A methionine on one of the target's strands lay at the heart of this site, with four side chains of the starting binder gathered around it. The target was a DUF211 domain-containing protein from an unclassified Candidatus Micrarchaeota, and the binder was a nanobody. All structures and changes in binding described here were computed, not measured.

Target sequence: MSMHRAWLRSSTYKKRYSMVKVKLLVLDVMKPIDPGTIELSKSLNELPDVHLVDITITEVERKVEAIKILIEGTDLNYEAIRKLLERHGASIHNVERVTTNKV

Starting nanobody: QVQLQESGGGLVQAGGSLRLSCAASGTTVSNNVMGWYRQAPGKEREFVATIFPAGVTDYADSVKGRFTISRDNAKNTVYLQMNSLKPEDTAVYYCAVYRFYEGRRGVRPAYWGQGTQVTVSS

Modelled complex:
């Protein structure tokens, strides 16, 4: 069999790993008061493959909000989410929950 | 273990300026929400300023426009530049790091320095 088939098996191997996708993230986040949760939720939903964003404010302490963000989608990009949160002044302190699946 | 050490306090005339420093060890100031608080005799500790990892800052209304929080990540140090000082600014100033508590449902300043005295004379 030709080198073409060996190359295809290598491609299939990479595709098999890429078939494991992140479907759900639950994040513990500290953010400034602004932007508010509605604006932040809408911004997160504009990211590719994000289908649902649920934000709960768990406490507000002297200009610092503790929030829990649930993000559900088909192929979540953690680095894109982290960068978006940082652009809004927020910082991720813990990834509390991750769900993956094979597709 | 987190340790915070404030310095730069002292006696200053009203209208003067001071710069406070908070040297941190056991944590990285650029990765944490950092704050300044102050406590005058007989009063509760009150919020002064915060700085977030991304550099967003916020202030108590009583100091806005006069005080500036900043940091030097290479020195792992947070600063409070205090301008146009008033006798009402007299207090012990504390640096703090925010942490989650109660199973990550709440947030509060959790690690404090020993404080540095600022006295503003009229």
């Amino acid at each position: 069999m030709s080198m073409h088939r060996a190359w295809l098996r290598s491609s299939t191997y990479k595709k098999r790993y890429s078939m494991v996708k992140v479907k759900l993230l639950v994040l513990d986040v500290m953010k400034p008061i602004d932007p508010g949760t509605i604006e932040l939720s809408k911004s997160l939903n504009e990211l590719p493959d994000v289908h649902l964003v649920d934000i709960t404010i768990t406490e507000v302490e002297r200009k610092v909000e503790a929030i829990k963000i649930l993000i559900e989608g088909t192929d979540l990009n953690y680095e894109a989410i982290r960068k978006l949160l940082e652009r809004h002044g927020a910082s991720i302190h813990n990834v509390e929950r991750v769900t993956t699946n094979k597709v | 273990q987190v340790q915070l050490q404030e310095s730069g306090g002292g006696l200053v005339q009203a209208g003067g300026s001071l710069r406070l420093s908070c040297a941190a060890s056991g944590t990285t100031v650029s990765n944490n929400v950092m704050g300044w608080y102050r406590q005058a005799p007989g009063k509760e500790r009150e919020f002064v300023a915060t700085i977030f990892p991304a550099g967003v800052t916020d202030y108590a209304d009583s100091v806005k426009g006069r005080f500036t929080i900043s940091r030097d990540n290479a020195k792992n140090t947070v600063y409070l530049q205090m301008n146009s000082l008033k006798p009402e600014d007299t207090a012990v100033y504390y640096c703090a790091v925010y942490r989650f508590y109660e199973g990550r449902r709440g947030v509060r300043p959790a690690y404090w320095g020993q404080g540095t005295q600022v006295t503003v004379s009229s």

Residues are numbered sequentially along each chain, not by an antibody scheme. The methionine was target Met30, and its partners were binder Val33 in CDR1, Phe52 in CDR2, and Tyr98 and Phe100 in CDR3, joined by a fifth, Val107, that also reached target Val64 and Ala66. CDR3 further met the target's polar Thr58 and Glu59. Each trial was made on the best design so far, called the baseline.

In trial 1, with Arg104→Gly, the predicted hold on the target tightened. This CDR3 arginine had rested against target Asp28 and Asn94, whereas glycine only grazed Asp28, Thr58 and Lys68. Since contact was lost, the gain may have come from glycine's backbone freedom. The mutation was kept.

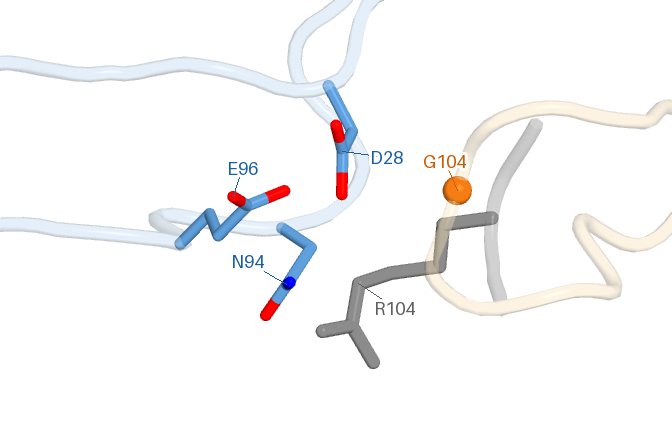
Arg104→Gly, with the old side chain in gray, the new residue in orange, and target Asp28, Asn94 and Glu96 in blue. The close-ups each come from a single predicted structure, whose polar contacts are dashed; only those that persist from model to model count as bonds in the text.

Val33→Asp, in trial 2, left the modelled hold far looser than the baseline's. Valine had leaned on target Met30, and with aspartate the nanobody could not be placed reliably. Burying a charge beside a hydrophobic side chain probably cost too much.

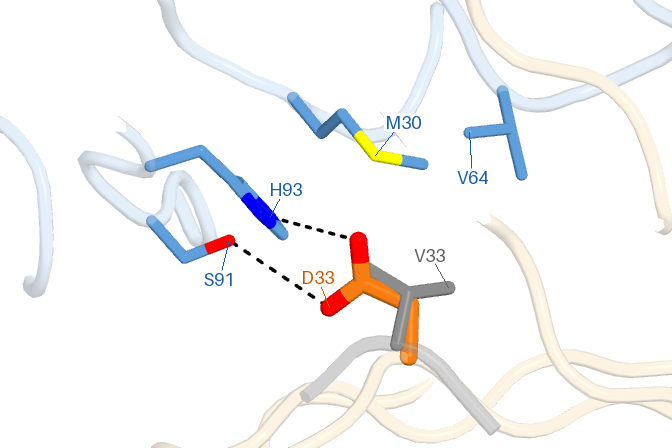
Val33→Asp, with target Met30, Val64, Ser91 and His93.

When it came to Tyr98→Leu/Val107→Gln in trial 3, predicted binding got much worse. Both original residues had covered target Met30 and Val64, and Val107 had also made a backbone hydrogen bond to Glu59. No dependable complex emerged. Losing a ring or adding a polar amide could each have spoiled this hydrophobic patch, but the trial did not separate them.

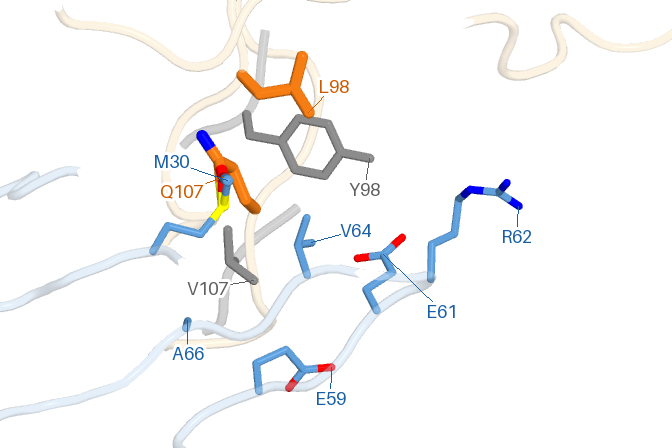
Tyr98→Leu/Val107→Gln, with target Met30, Glu59, Val64 and Ala66.

With Tyr101→Arg/Arg105→Trp in trial 4, the computed hold tightened. At binder position 101, a hydrogen bond to target Glu59 became a salt bridge. At 105, a backbone hydrogen bond to target Thr58 gave way to tryptophan lying against Thr58 and Lys68. Binder Gly103 and Gly106 gained backbone hydrogen bonds to Lys68 and Thr58 respectively, while binder Val33 reached Val64 and Phe52 lost Met30. Charge pairing and a broad ring plausibly seated the loop better, though neither could be credited alone. Both mutations entered the baseline.

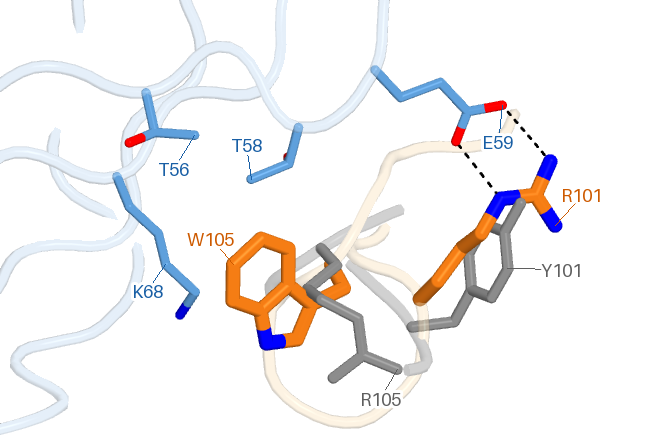
Tyr101→Arg/Arg105→Trp, with target Thr56, Thr58, Glu59 and Lys68.

Tyr98→Arg, in trial 5, left the predicted grip far weaker. Tyrosine had covered target Met30 and Val64, and the arginine variant found no convincing bound position. A flexible, charged side chain was presumably a poor match for these nonpolar partners.

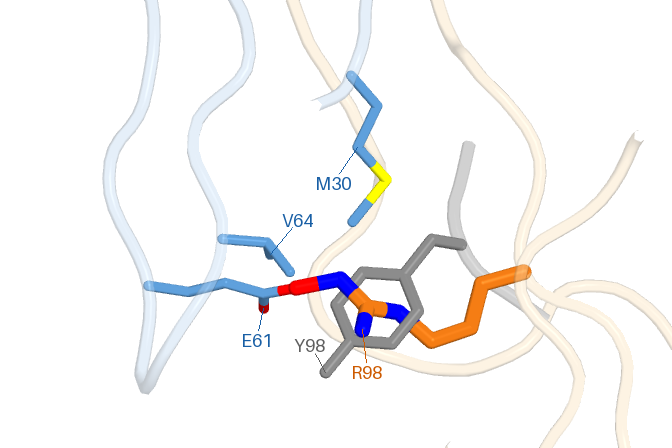
Tyr98→Arg, with target Met30, Glu61 and Val64.

As for the binder's Tyr59→Trp in trial 6, computed binding got better. Either ring at this CDR2 position only brushed target Lys63, so the contacts did not explain the gain. Tryptophan was carried forward.

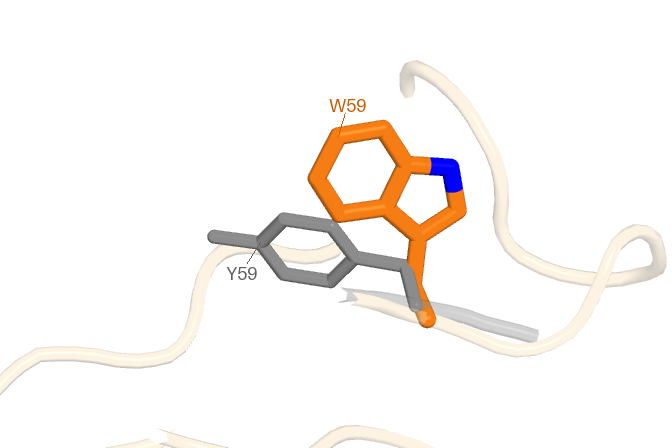
Tyr59→Trp, with no target residue near enough to be drawn.

With Asp58→Pro/Arg101→Gln in trial 7, the modelled hold loosened greatly. Binder Asp58 had touched target Lys63, and Arg101 had paired with target Glu59. The variant had no trustworthy placement. Proline may have distorted CDR2, and neutral glutamine could not form a salt bridge, so either might have been responsible.

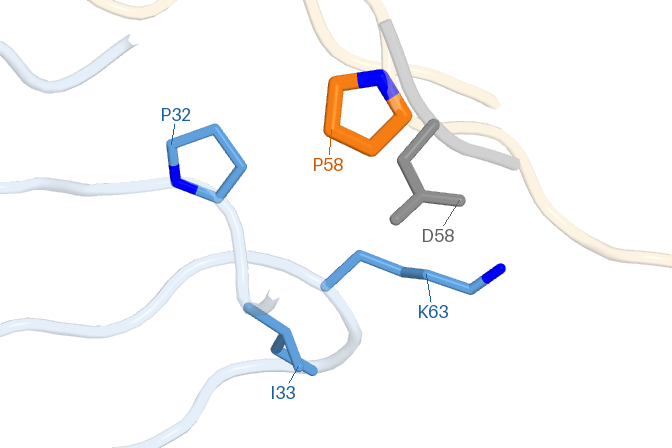
Asp58→Pro, with target Pro32, Ile33 and Lys63.

Phe100→Trp, in trial 8, left the expected hold much looser than the baseline's. Phenylalanine had nestled among target Asp28, Val29, Met30, Ala66 and His93. Tryptophan yielded no reliable complex, which suggested that this space was too small for a double ring.

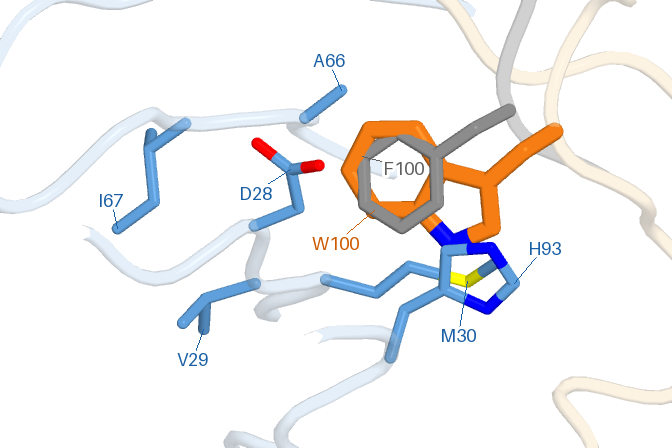
Phe100→Trp, with target Asp28, Val29, Met30, Ala66 and His93.

When it came to Arg101→Trp/Gly106→Glu in trial 9, predicted binding fell sharply. Arginine had supplied the salt bridge to target Glu59, and glycine a backbone hydrogen bond to Thr58. The variant's placement was too uncertain to read new contacts. Removing a positive charge while adding a negative one near Glu59 may have been unfavorable, as may the extra bulk.

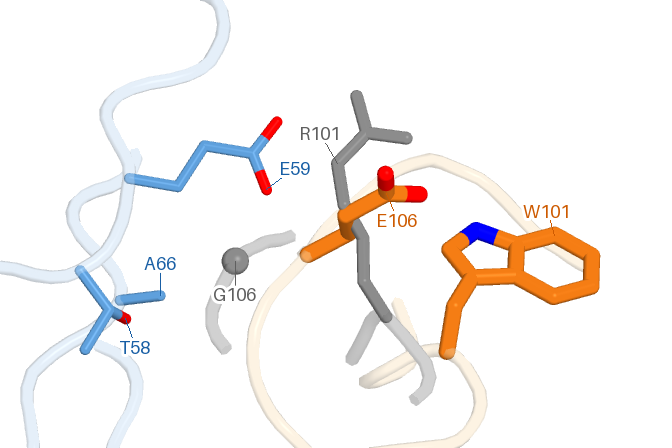
Arg101→Trp/Gly106→Glu, with target Thr58, Glu59 and Ala66.

With Gly104→Pro in trial 10, the computed hold became far looser. Glycine had hardly met target Asp28, Thr58 and Lys68, yet proline left no credible bound arrangement. Glycine had now outperformed both arginine and proline here, consistent with a loop that needed a pliable backbone.

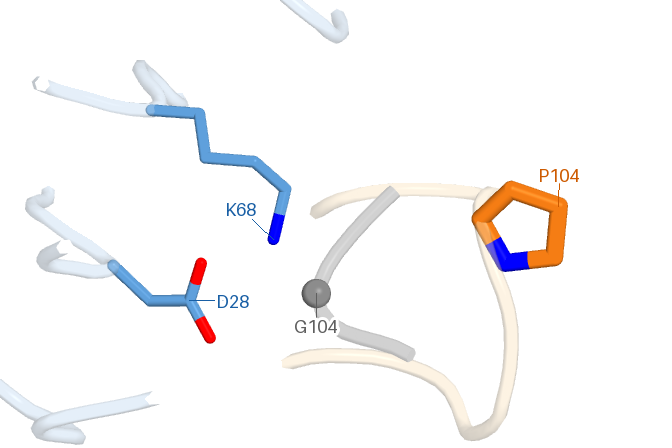
Gly104→Pro, with the variant laid onto the earlier design's pose beside target Asp28 and Lys68.

The binder's Trp59→Leu, in trial 11, left predicted binding far weaker. Leucine skimmed target Lys63 just as tryptophan had, so contacts again gave no explanation. A large aromatic residue may have supported the nanobody's own structure.

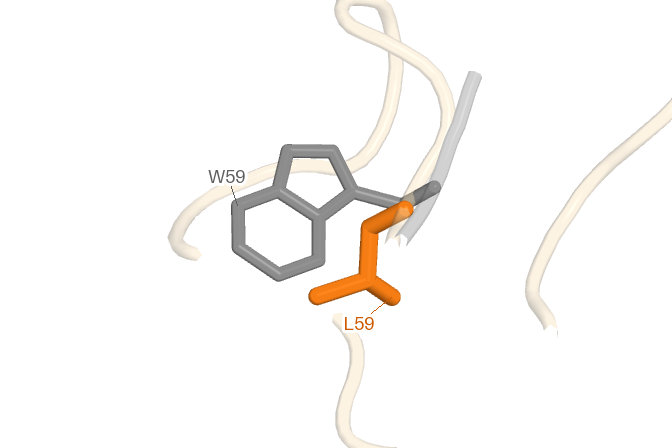
Trp59→Leu, with no target residue within drawing distance.

As for Tyr98→Val in trial 12, modelled binding got much worse. Valine scarcely reached target Met30 and Val64, which tyrosine had covered. Binder Val33 also lost Val64, and Gly103 lost its hydrogen bond to Lys68. Taken with the leucine and arginine variants, this suggested that position 98 needed the reach and flat face of a ring, and that hydrophobicity alone was insufficient.

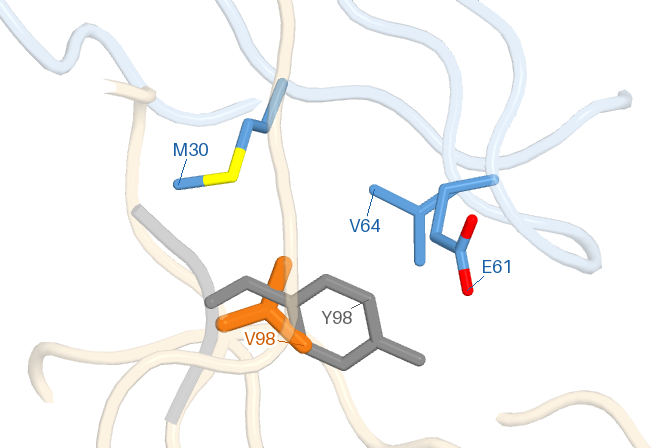
Tyr98→Val, with target Met30, Glu61 and Val64.

With Arg99→Ala in trial 13, the predicted hold loosened greatly. Both residues at this CDR3 position made only glancing contact with target Met30. The interface did not account for the loss, though arginine might have helped to shape the loop.

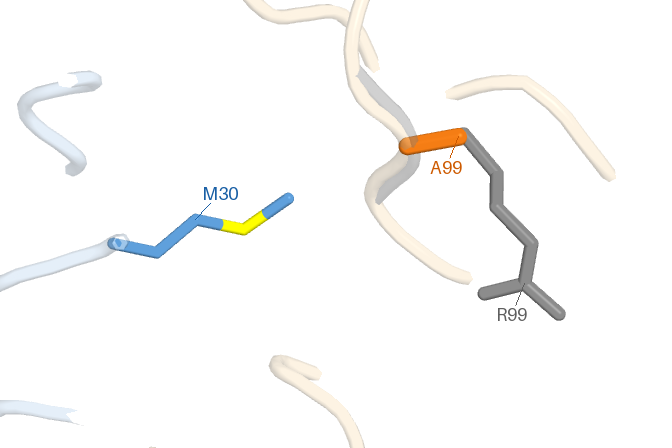
Arg99→Ala, with target Met30.

Arg101→Tyr/Trp105→Ser, in trial 14, left the computed hold far looser than the baseline's. The salt bridge to target Glu59 reverted to a hydrogen bond, and serine offered a backbone hydrogen bond to Thr58 in place of tryptophan's packing against Thr58 and Lys68. The backbone bonds from binder Gly103 and Gly106 vanished, and a regained salt bridge between binder Asp58 and target Lys63 did not compensate. This largely undid the contacts of trial 4, again without isolating either position.

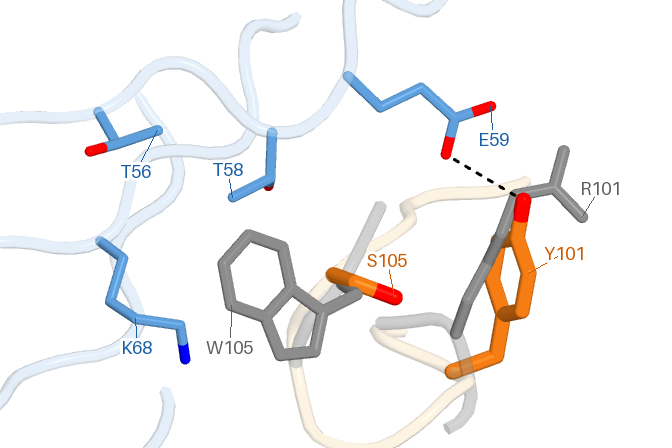
Arg101→Tyr/Trp105→Ser, with target Thr56, Thr58, Glu59 and Lys68.

When it came to Phe100→Leu in trial 15, predicted binding stayed about where it was. Leucine kept target Asp28, Met30 and His93 while giving up Val29 and Ala66. The position apparently tolerated a smaller hydrophobic residue much better than a larger one. The baseline retained phenylalanine.

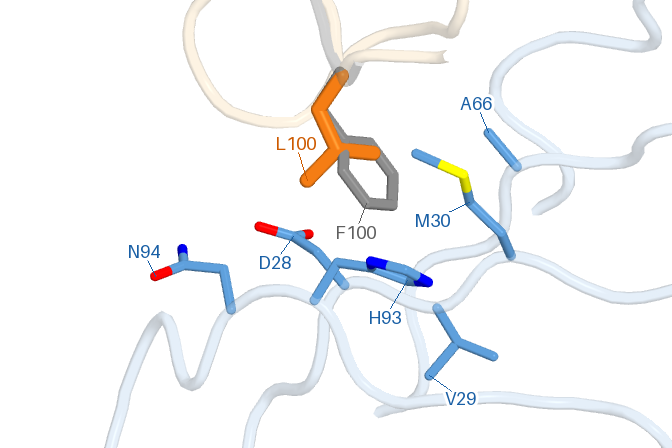
Phe100→Leu, with target Asp28, Val29, Met30, Ala66 and His93.

With Pro53→Gln/Trp105→Gln in trial 16, the modelled hold slackened severely. Glutamine at 53 in CDR2 still touched target Ser91, although neighboring Ala54 lost target Gly89. Glutamine at 105 traded packing against Thr58 and Lys68 for a backbone hydrogen bond to Thr58, and the bonds from Gly103 and Gly106 disappeared again, even with Arg101 present. That hinted that tryptophan supported them, though the proline mutation may have shared the cost.

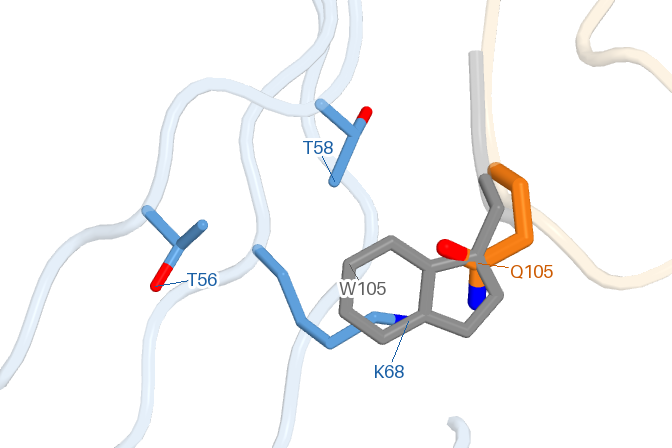
Trp105→Gln, with target Thr56, Thr58 and Lys68.

Val56→Ser, in trial 17, left the predicted hold looser. This CDR2 valine had sat against target Pro32, whereas serine only grazed Pro32 and Gly89. The salt bridge from binder Asp58 to target Lys63 returned, but seemingly did not repay the lost nonpolar contact.

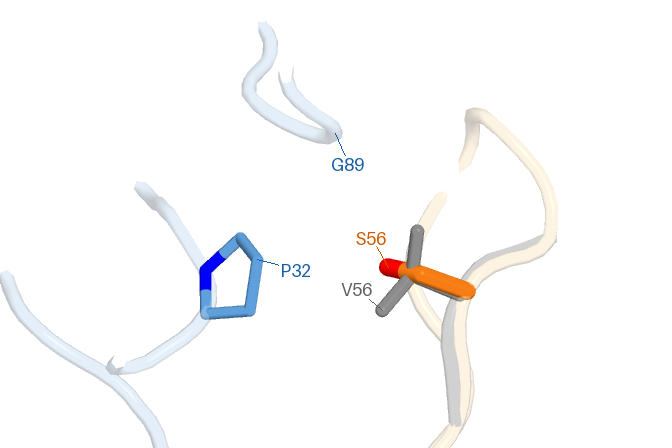
Val56→Ser, with target Pro32 and Gly89.

The best design overall was the baseline reached in trial 6, carrying Tyr59→Trp/Tyr101→Arg/Arg104→Gly/Arg105→Trp. It was predicted to bind far better than the starting nanobody, and its interface was modelled with confidence.

Final nanobody: QVQLQESGGGLVQAGGSLRLSCAASGTTVSNNVMGWYRQAPGKEREFVATIFPAGVTDWADSVKGRFTISRDNAKNTVYLQMNSLKPEDTAVYYCAVYRFREGGWGVRPAYWGQGTQVTVSS

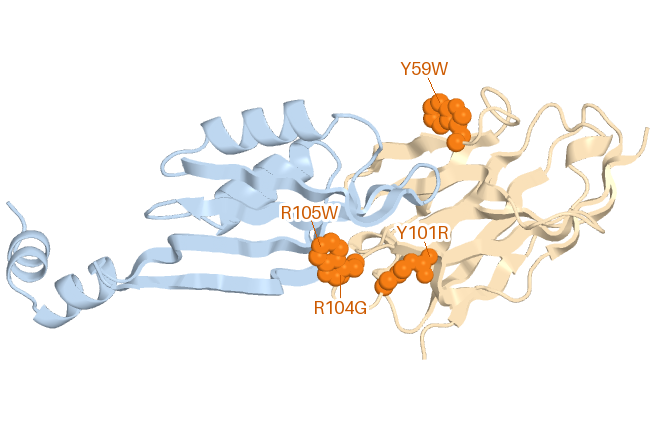
The whole final complex, with the target in pale blue, the binder in pale orange, and side chains that differ from the start as orange spheres.

The predictions favored a binder that covered target Met30 and Val64 with well-fitted hydrophobic and aromatic side chains: valines at 33 and 107, tyrosine at 98, and phenylalanine or leucine at 100. Beside this core, they favored a nonpolar Val56 against target Pro32, and the combination of Arg101 paired with target Glu59 and Trp105 lying on Thr58 and Lys68. Glycines at 103 and 106 supplied backbone hydrogen bonds, while Gly104, Trp59 and Arg99 were preferred despite making little contact. The changes to avoid, by these predictions, were charge at 33 or 98, a short side chain at 98, extra bulk at 100, proline at 104, and a small polar residue at 56.